Mutating a nanobody against a DUF2764 domain-containing protein

The target is a DUF2764 domain-containing protein: MDKYYFLVAELPTLFFDREPEVTIEYFLSETEKWMSSRDFQILSQVDINNYLTKPQNPRVLRDFQQFESALRTDLARFREAQKQKTDYKPASIPQSLIKEGNPLEIEIKLLELRWKLLDEMQREHHFDLAYLILYYLKLQILQRYMSFSKEKGMEKFQKLYEVIYESGDRKDNGN

The starting binder is a nanobody, numbered sequentially along its chain: DVQLQASGGGSVQAGGSLRLSCVASQNDAAIQMDGWYRQVPGSQRERVALITPATKHYAGSVEGRFTISRDNAKNSIYLQMNNLKPEDSAVYYCRALGDNPYWGQGTQVTVSS

Co-folded model of the target and the binder:
């Protein structure tokens, strides 16, 4: 049921590889203003990392959780096959997404796969609770994507800090 | 039928700290404790902090000073309040969401100069 026209009309378009103009904080604050207590409770409990809890599922959330469960099963079986040096062909994802690249590159590809699925699902919804759930999941993907950039930058900073302060005590470039 | 019990309030000097606790009396999957609110007599109840599985959100007036947290094993949420100011004096309520909002009984926080 399309009951959130004004709320959705105010939300900016999200792009996978760009920092969103909307924070999760702003999104939750705005949705609480306009949504019923029950709809907001359902929305606020959405967590991209929680694919096992089903107290009451809108169809889009259940479908996404089924995809996520199948994805994680495929990943676990693929990684076990690598350890055993046997072949496993994933049932739910292209093998090329997970066969090549370092762990960070693979994680980003898997985030993009989830994004594309959510984007497809969102096209069937316009101004309803399902649209907002899918929007919130997209925001959580972007939050995770941005955290990779921050962790990578912080990791480089910490490594440089350790080289300067742990390997050479009191060394100064001017001296 | 869920009861929320808030505790940990009290009197403290400005700059002090307090830790509020809220415990749900029953474990009901349809009911989720999600936040802390406060109310000064004569004013509307205002949100102080919100916690969801994915994120935390704070009122601008308390950001950087207050921290909300959850312990699912104890059916509890907490509010750590640091660097308290006189304007933080209020009755603090925890909230849970379901078909309707559910509120705790409240705990008084008084911050003196």
């Amino acid at each position: 049921m399309d009951k959130y026209y004004f709320l959705v009309a105010e939300l900016p378009t999200l792009f996978f590889d760009r920092e969103p103009e909307v924070t999760i904080e702003y999104f939750l604050s705005e949705t609480e203003k306009w949504m019923s207590s029950r709809d907001f409770q359902i929305l606020s409990q959405v967590d991209i990392n929680n694919y096992l809890t089903k107290p009451q599922n809108p169809r889009v959330l259940r479908d996404f959780q089924q995809f996520e469960s199948a994805l994680r099963t495929d990943l676990a079986r693929f990684r076990e096959a690598q350890k055993q040096k046997t072949d496993y062909k994933p049932a739910s994802i292209p093998q090329s997404l997970i066969k090549e690249g370092n762990p960070l590159e693979i994680e980003i590809k898997l985030l993009e796969l989830r994004w594309k699925l959510l984007d497809e699902m969102q096209r069937e919804h316009h101004f309803d609770l399902a649209y907002l759930i899918l929007y919130y999941l997209k925001l959580q993907i972007l939050q995770r994507y941005m955290s990779f950039s921050k962790e990578k930058g912080m990791e480089k900073f910490q490594k440089l800090y350790e080289v300067i302060y742990e390997s050479g005590d009191r060394k100064d470039n001017g001296n | 039928d869920v009861q929320l019990q808030a505790s940990g309030g009290g009197s403290v000097q400005a700059g002090g700290s307090l830790r509020l606790s809220c415990v749900a009396s029953q474990n009901d999957a349809a009911i989720q404790m999600d936040g802390w609110y406060r109310q000064v007599p004569g004013s509307q109840r205002e949100r102080v902090a919100l916690i969801t599985p994915a994120t935390k959100h704070y009122a601008g007036s308390v950001e950087g000073r207050f921290t909300i947290s959850r312990d699912n094993a104890k059916n509890s949420i907490y509010l750590q309040m640091n660097n308290l100011k006189p304007e933080d004096s209020a009755v603090y309520y925890c909230r849970a969401l379901g078909d309707n909002p559910y509120w705790g009984q409240g705990t008084q926080v008084t911050v003196s100069s």

All structures and outcomes here are computed predictions about the binding interface, not measurements.

Does the L50R+G98T candidate enhance binding to the target? No, it reduces predicted binding. In the parent sequence, binder Leu50 rests against target Leu28, and the backbone of binder Gly98 hydrogen-bonds to target Ser37. The candidate has no reliable pose, so its contacts are unknown. A charge beside a hydrophobic leucine may be costly, but either mutation could be responsible.

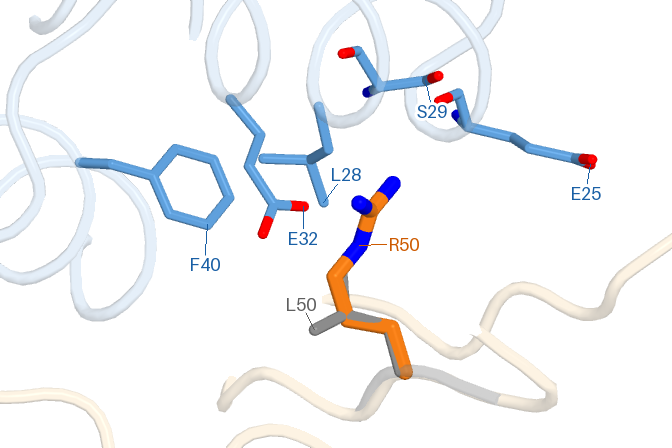
L50R is overlaid on the parent pose near target Leu28 and Glu32, with the old side chain gray, the new one orange and target residues blue. The close-ups each come from a single predicted structure, whose polar contacts are dashed; the discussion ignores those that don't recur across predictions.

Does P53H make the nanobody bind better? No, it is predicted to bind worse. Binder Pro53, in CDR2, lies against target Gln45 and Asp47, where a helix gives way to a loop. His53 cannot be placed with confidence, and its larger ring may not fit there.

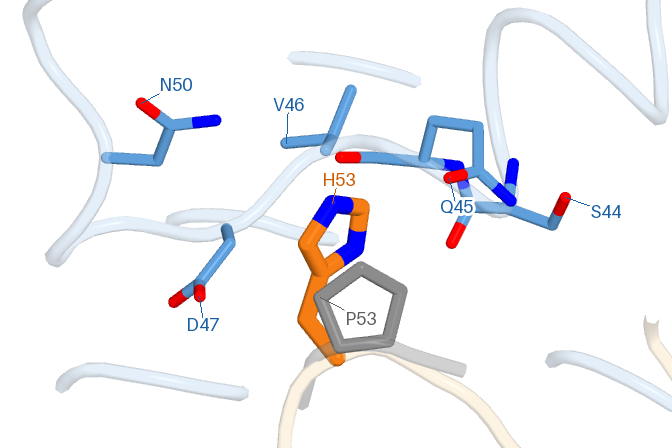
P53H is overlaid on the parent pose near target Gln45 and Asp47.

Is L97G+G98T a stronger binder than the parent sequence? No, it is modelled as far weaker. Binder Leu97, in CDR3, packs against target Phe40 and Gln41. Glycine has no side chain to supply that packing, while threonine adds a branched one next door. Both could contribute, though the new binding geometry is uncertain.

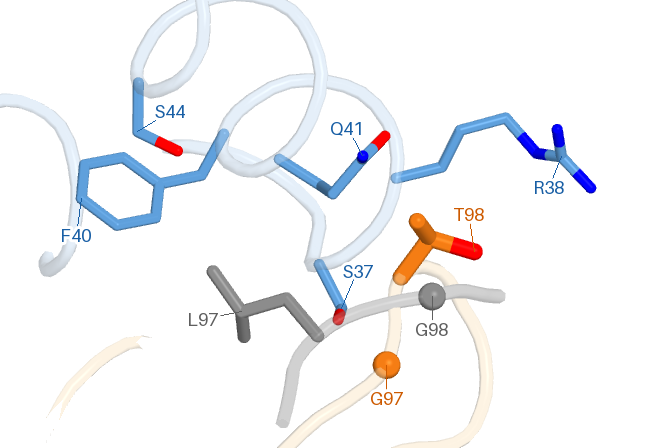
L97G+G98T is shown on the parent pose with target Ser37, Phe40 and Gln41.

Does P53L+P101H enhance binding? No, it greatly reduces predicted binding. The binder loses Pro53, which contacts target Gln45 and Asp47, and Pro101, which only grazes target Ser37. No dependable pose emerges. Proline restricts the backbone, so replacing two may loosen both CDR2 and CDR3.

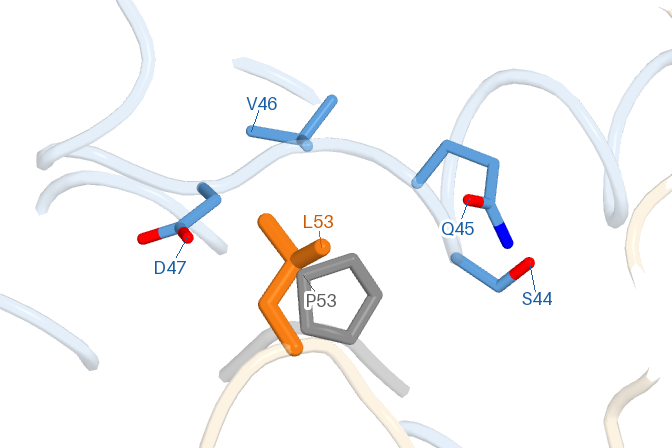
P53L is superimposed on the parent pose beside target Ser44, Gln45 and Asp47.

Does P53L alone make the nanobody bind better? No, it is expected to bind worse. Its placement is again uncertain, and leucine, like histidine, may be too bulky beside target Gln45 and Asp47. The loss is smaller than with P53L+P101H, suggesting that P101H adds a cost in that pair.

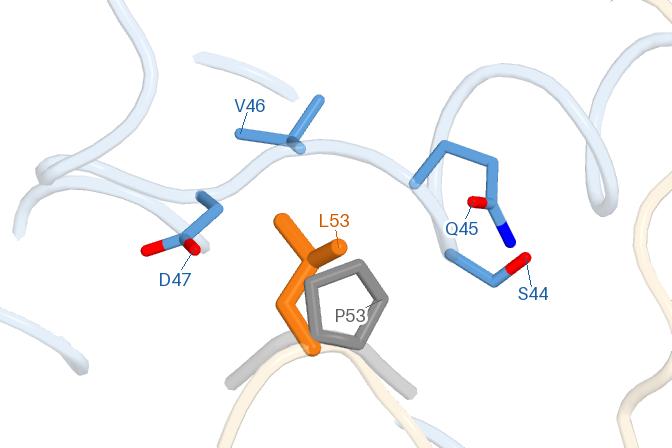
P53L is overlaid on the parent pose along target Ser44 to Asp47.

Is T52F+D99F a stronger binder than the parent sequence? No, it is predicted to be much weaker. Binder Thr52 sits against target Ser44, and binder Asp99 forms a salt bridge with target Arg38. Neither phenylalanine is reliably located, but the first may crowd the target helix and the second cannot keep the charge pair.

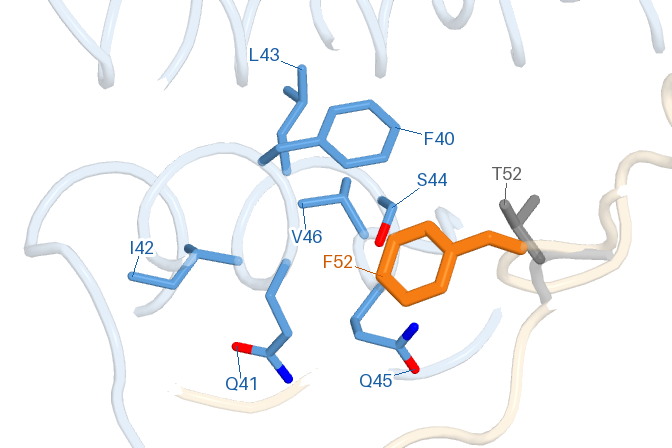
T52F is laid onto the parent pose near target Phe40, Gln41 and Ser44.

Does A30Q+L50I enhance binding? No, it reduces computed binding. Binder Ala30, in CDR1, makes only glancing contact with target Gln41, while binder Leu50 meets target Leu28. Isoleucine stays hydrophobic but branches closer to the backbone, and glutamine adds polar bulk. Without a trustworthy pose, the contacts do not explain the loss.

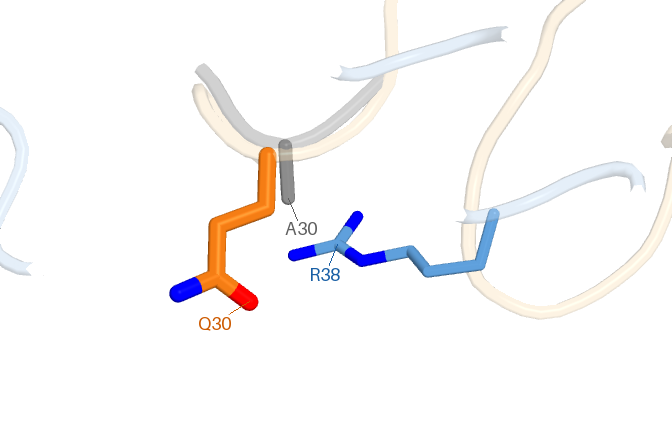
A30Q is shown with target Arg38.

Does T52S+D99Y make the nanobody bind better? No, it is predicted to bind far worse. Serine removes a methyl group from binder Thr52 beside target Ser44, and tyrosine removes the charge that pairs with target Arg38. The new contacts are unresolved. Both candidates with an aromatic residue at 99 fare very poorly, hinting that the salt bridge matters, although neither isolates it.

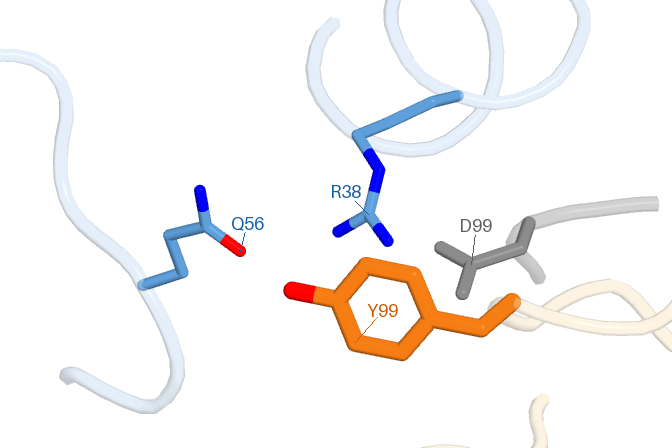
D99Y is overlaid on the parent pose with target Arg38 and Gln56.

Is L97Y+P101R a stronger binder than the parent sequence? No, it is modelled as weaker. Tyrosine puts a larger, partly polar ring where binder Leu97 meets target Phe40 and Gln41, and arginine replaces the proline at the edge of target Ser37. Size or charge could be unfavorable, but the pose is too uncertain to tell.

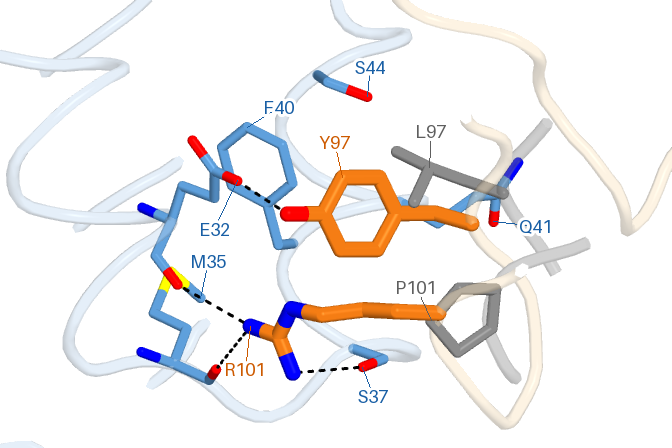
L97Y+P101R is shown with target Ser37, Phe40 and Gln41.

Does G98K enhance binding? No, it sharply reduces predicted binding. Binder Gly98 reaches target Ser37 through its backbone, and the lysine version has no convincing pose. This single mutation suggests that the site needs glycine's small size or backbone freedom. A positive charge near target Arg38 may add to the penalty.

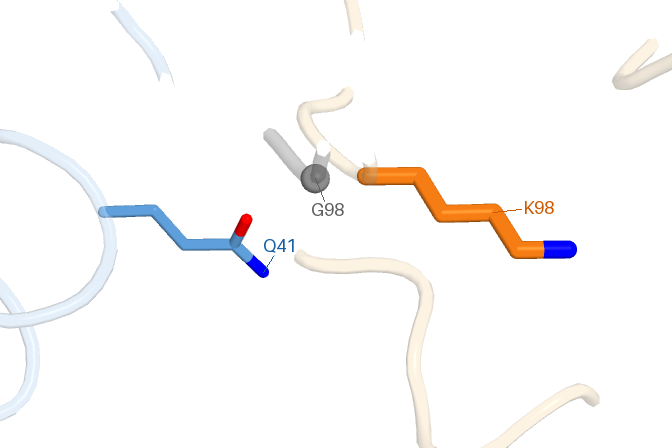
G98K is shown with target Gln41.

Does G98A+D99E make the nanobody bind better? No, it is expected to bind worse. Each mutation adds just one carbon, at the binder residues that engage target Ser37 and Arg38. The resulting contacts are uncertain, but since the negative charge is retained, this stretch of CDR3 seems sensitive to shape.

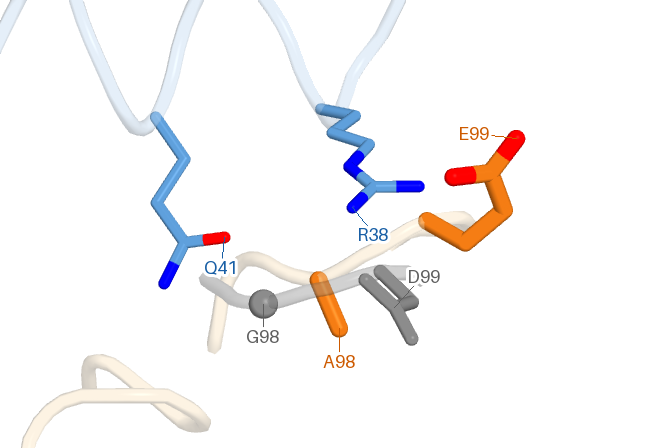
G98A+D99E is shown with target Arg38 and Gln41.

Is A30V+L97M a stronger binder than the parent sequence? No, it is computed to be far weaker. Valine enlarges a binder residue that only skims target Gln41, and flexible methionine replaces the branched leucine against target Phe40 and Gln41. No reliable pose explains so large a loss, but keeping these positions hydrophobic is apparently not enough.

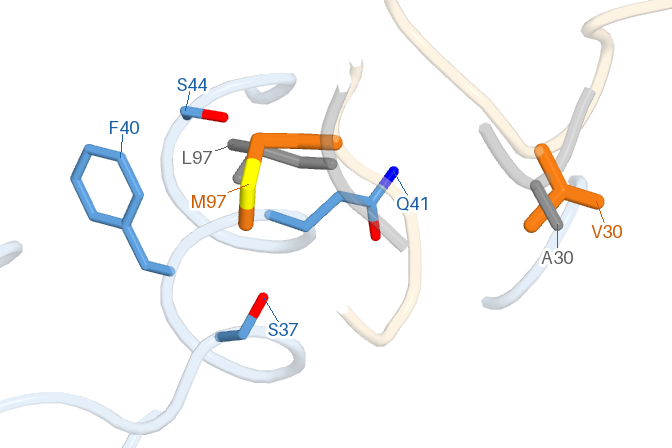
A30V+L97M is overlaid on the parent pose near target Phe40 and Gln41.

Does R95H+G98A enhance binding? No, it greatly reduces modelled binding. Binder Arg95 forms a salt bridge with target Glu32, which also engages binder Tyr37 and Arg47. Histidine is shorter and mostly neutral, so it probably cannot fill that role. However, the pose is unresolved, and losing glycine beside target Ser37 may also hurt.

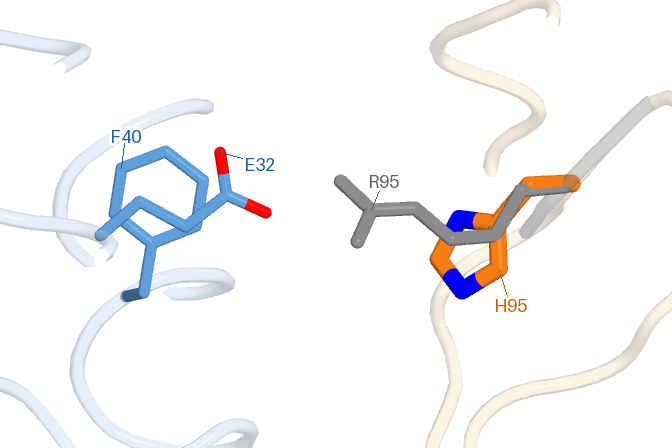
R95H is laid onto the parent pose with target Glu32 and Phe40.

Does P53L+A54Q make the nanobody bind better? No, it is predicted to bind worse. Binder Pro53 contacts target Gln45 and Asp47, and binder Ala54 contacts target Gln140. Neither larger replacement is placed reliably. The loss resembles that of P53L alone, so it says little about glutamine.

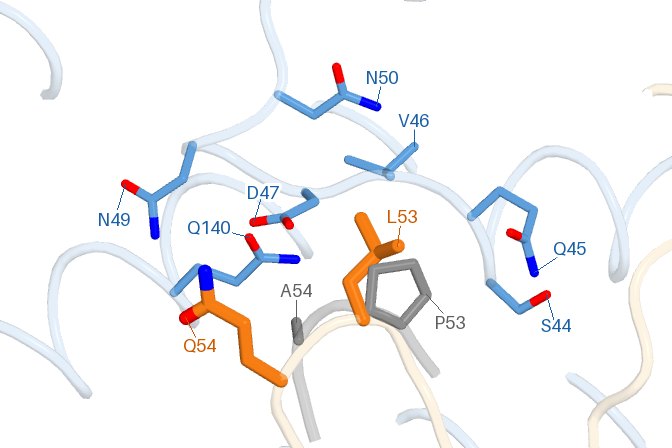
P53L+A54Q is overlaid on the parent pose near target Gln45, Asp47 and Gln140.

Is H57I a stronger binder than the parent sequence? Yes, it is predicted to be far stronger. Binder His57, in CDR2, touches and hydrogen-bonds to target Glu25. Isoleucine gives up that bond but packs against both Glu25 and Leu28 of the target, while binder Arg47 gains packing and a hydrogen bond with target Ser29. Covering the hydrophobic leucine plausibly repays more than a polar bond that competes with water. H57I is the first mutation carried into the parent sequence.

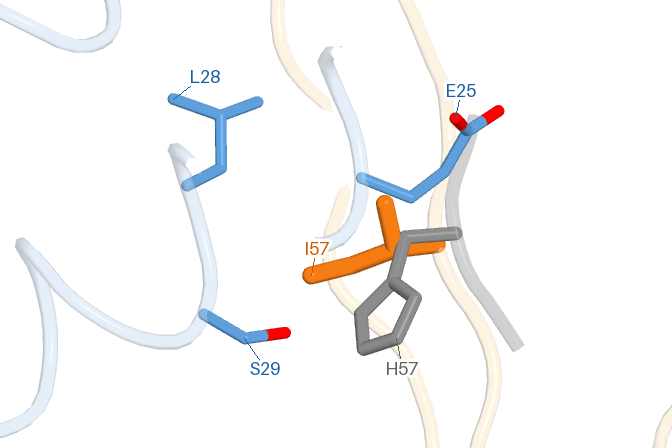
H57I is shown with target Glu25, Leu28 and Ser29.

Does G98P+N100R enhance binding over this new parent? No, it reduces predicted binding. Here the backbone of binder Gly98 hydrogen-bonds to target Ser37 and to the backbone of target Arg38. Proline, which is rigid and lacks a backbone NH, makes neither bond and merely brushes Arg38. Binder Arg100 stays as marginal to target Ser37 as Asn100 is. Binder Ala30 also loses backbone hydrogen bonds to target Arg38 and Gln41, and binder Gln32 loses contact with that glutamine, suggesting that the disturbance spreads to CDR1. Neither mutation is kept.

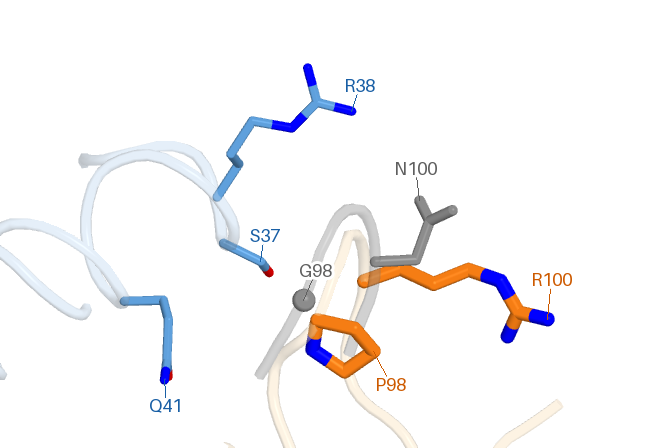
G98P+N100R is shown with target Ser37, Arg38 and Gln41.

Does T55H+P101A make the nanobody bind better? Yes, predicted binding goes up greatly. Binder Thr55 packs only against target Ile24. Histidine keeps that contact, reaches target Tyr136 and Gln140, and hydrogen-bonds to target Tyr136 and Gln143. Meanwhile, binder Ala101 touches target Ser37 less than proline does in this parent, binder Gly98 loses its bond to that serine, and binder Glu63 comes near the like-charged target Glu25. A ring that can both pack and hydrogen-bond may outweigh these costs, though neither mutation is tested alone. Both join H57I in the parent sequence.

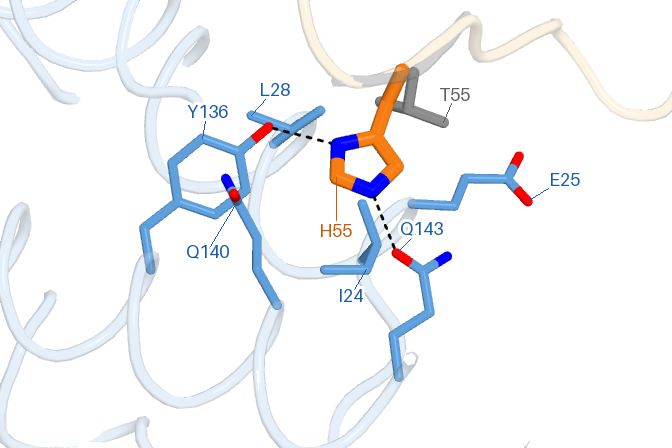
T55H is shown with target Ile24, Tyr136, Gln140 and Gln143.

Is A30L+P53A a stronger binder than the parent sequence? Yes, it is modelled as stronger. Binder Ala30 hardly reaches target Arg38 and Gln41 in this parent, whereas the Leu30 backbone hydrogen-bonds to both. Binder Ala53 keeps proline's contact with target Gln45, drops the one with target Asp47, and gains a backbone-to-backbone hydrogen bond with target Ser44. Alanine may allow this by freeing a backbone NH without the bulk of histidine or leucine. Binder Thr52 and His55 also gain packing against target Leu28, and binder Leu97 against target Ser37, while binder Gln32 leaves target Gln45. The two mutations' effects cannot be separated, and both are kept.

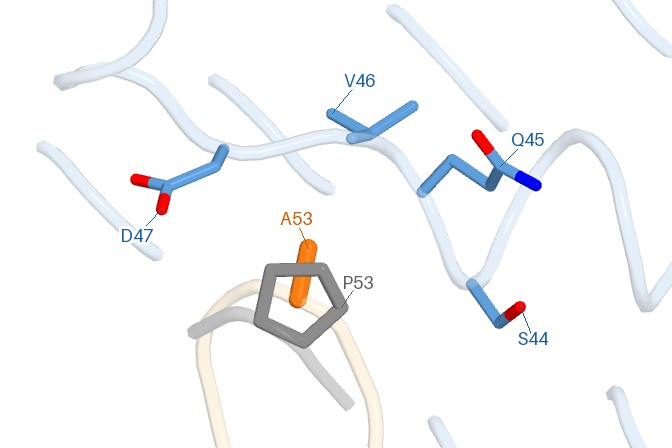
P53A is shown with target Ser44, Gln45 and Asp47.

The best design overall, A30L+P53A+T55H+H57I+P101A, has a confidently modelled interface and is predicted to bind far better than the start: DVQLQASGGGSVQAGGSLRLSCVASQNDALIQMDGWYRQVPGSQRERVALITAAHKIYAGSVEGRFTISRDNAKNSIYLQMNNLKPEDSAVYYCRALGDNAYWGQGTQVTVSS

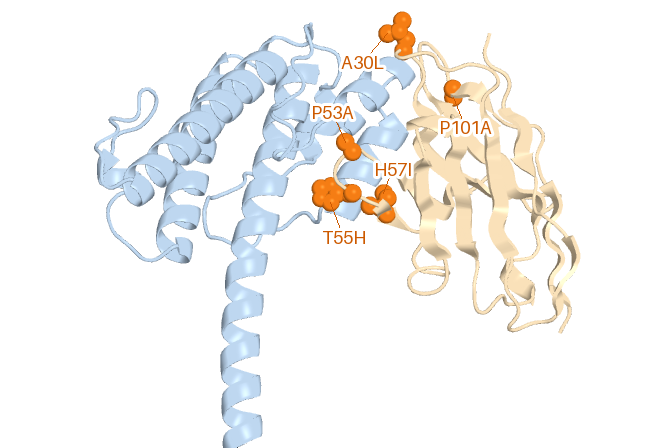
The whole final complex shows the target in pale blue, the binder in pale orange and the mutated side chains as orange spheres.

Against this target, the predictions favor a binder that covers hydrophobic patches on the helices. Binder Ile57, the only individually isolated gain, lies against target Leu28, while binder Leu50 and Leu97 cover target Phe40. At binder position 55, the favored design has a histidine that combines packing with hydrogen bonds to target Tyr136 and Gln143. It also keeps complementary polar partners: binder Arg47, Arg95 and Tyr37 around target Glu32, and binder Asp99 against target Arg38.

Where the backbones meet, the predictions favor small residues, with binder Ala53 beside target Ser44 and binder Gly98 beside target Arg38. Binder Leu30 and Ala101 add hydrogen bonds through their own backbones. The clearest things to avoid are bulk at 53 and replacing the glycine at 98. Evidence from paired mutations also cautions against removing the charges at 95 and 99 or reshaping the leucines at 50 and 97.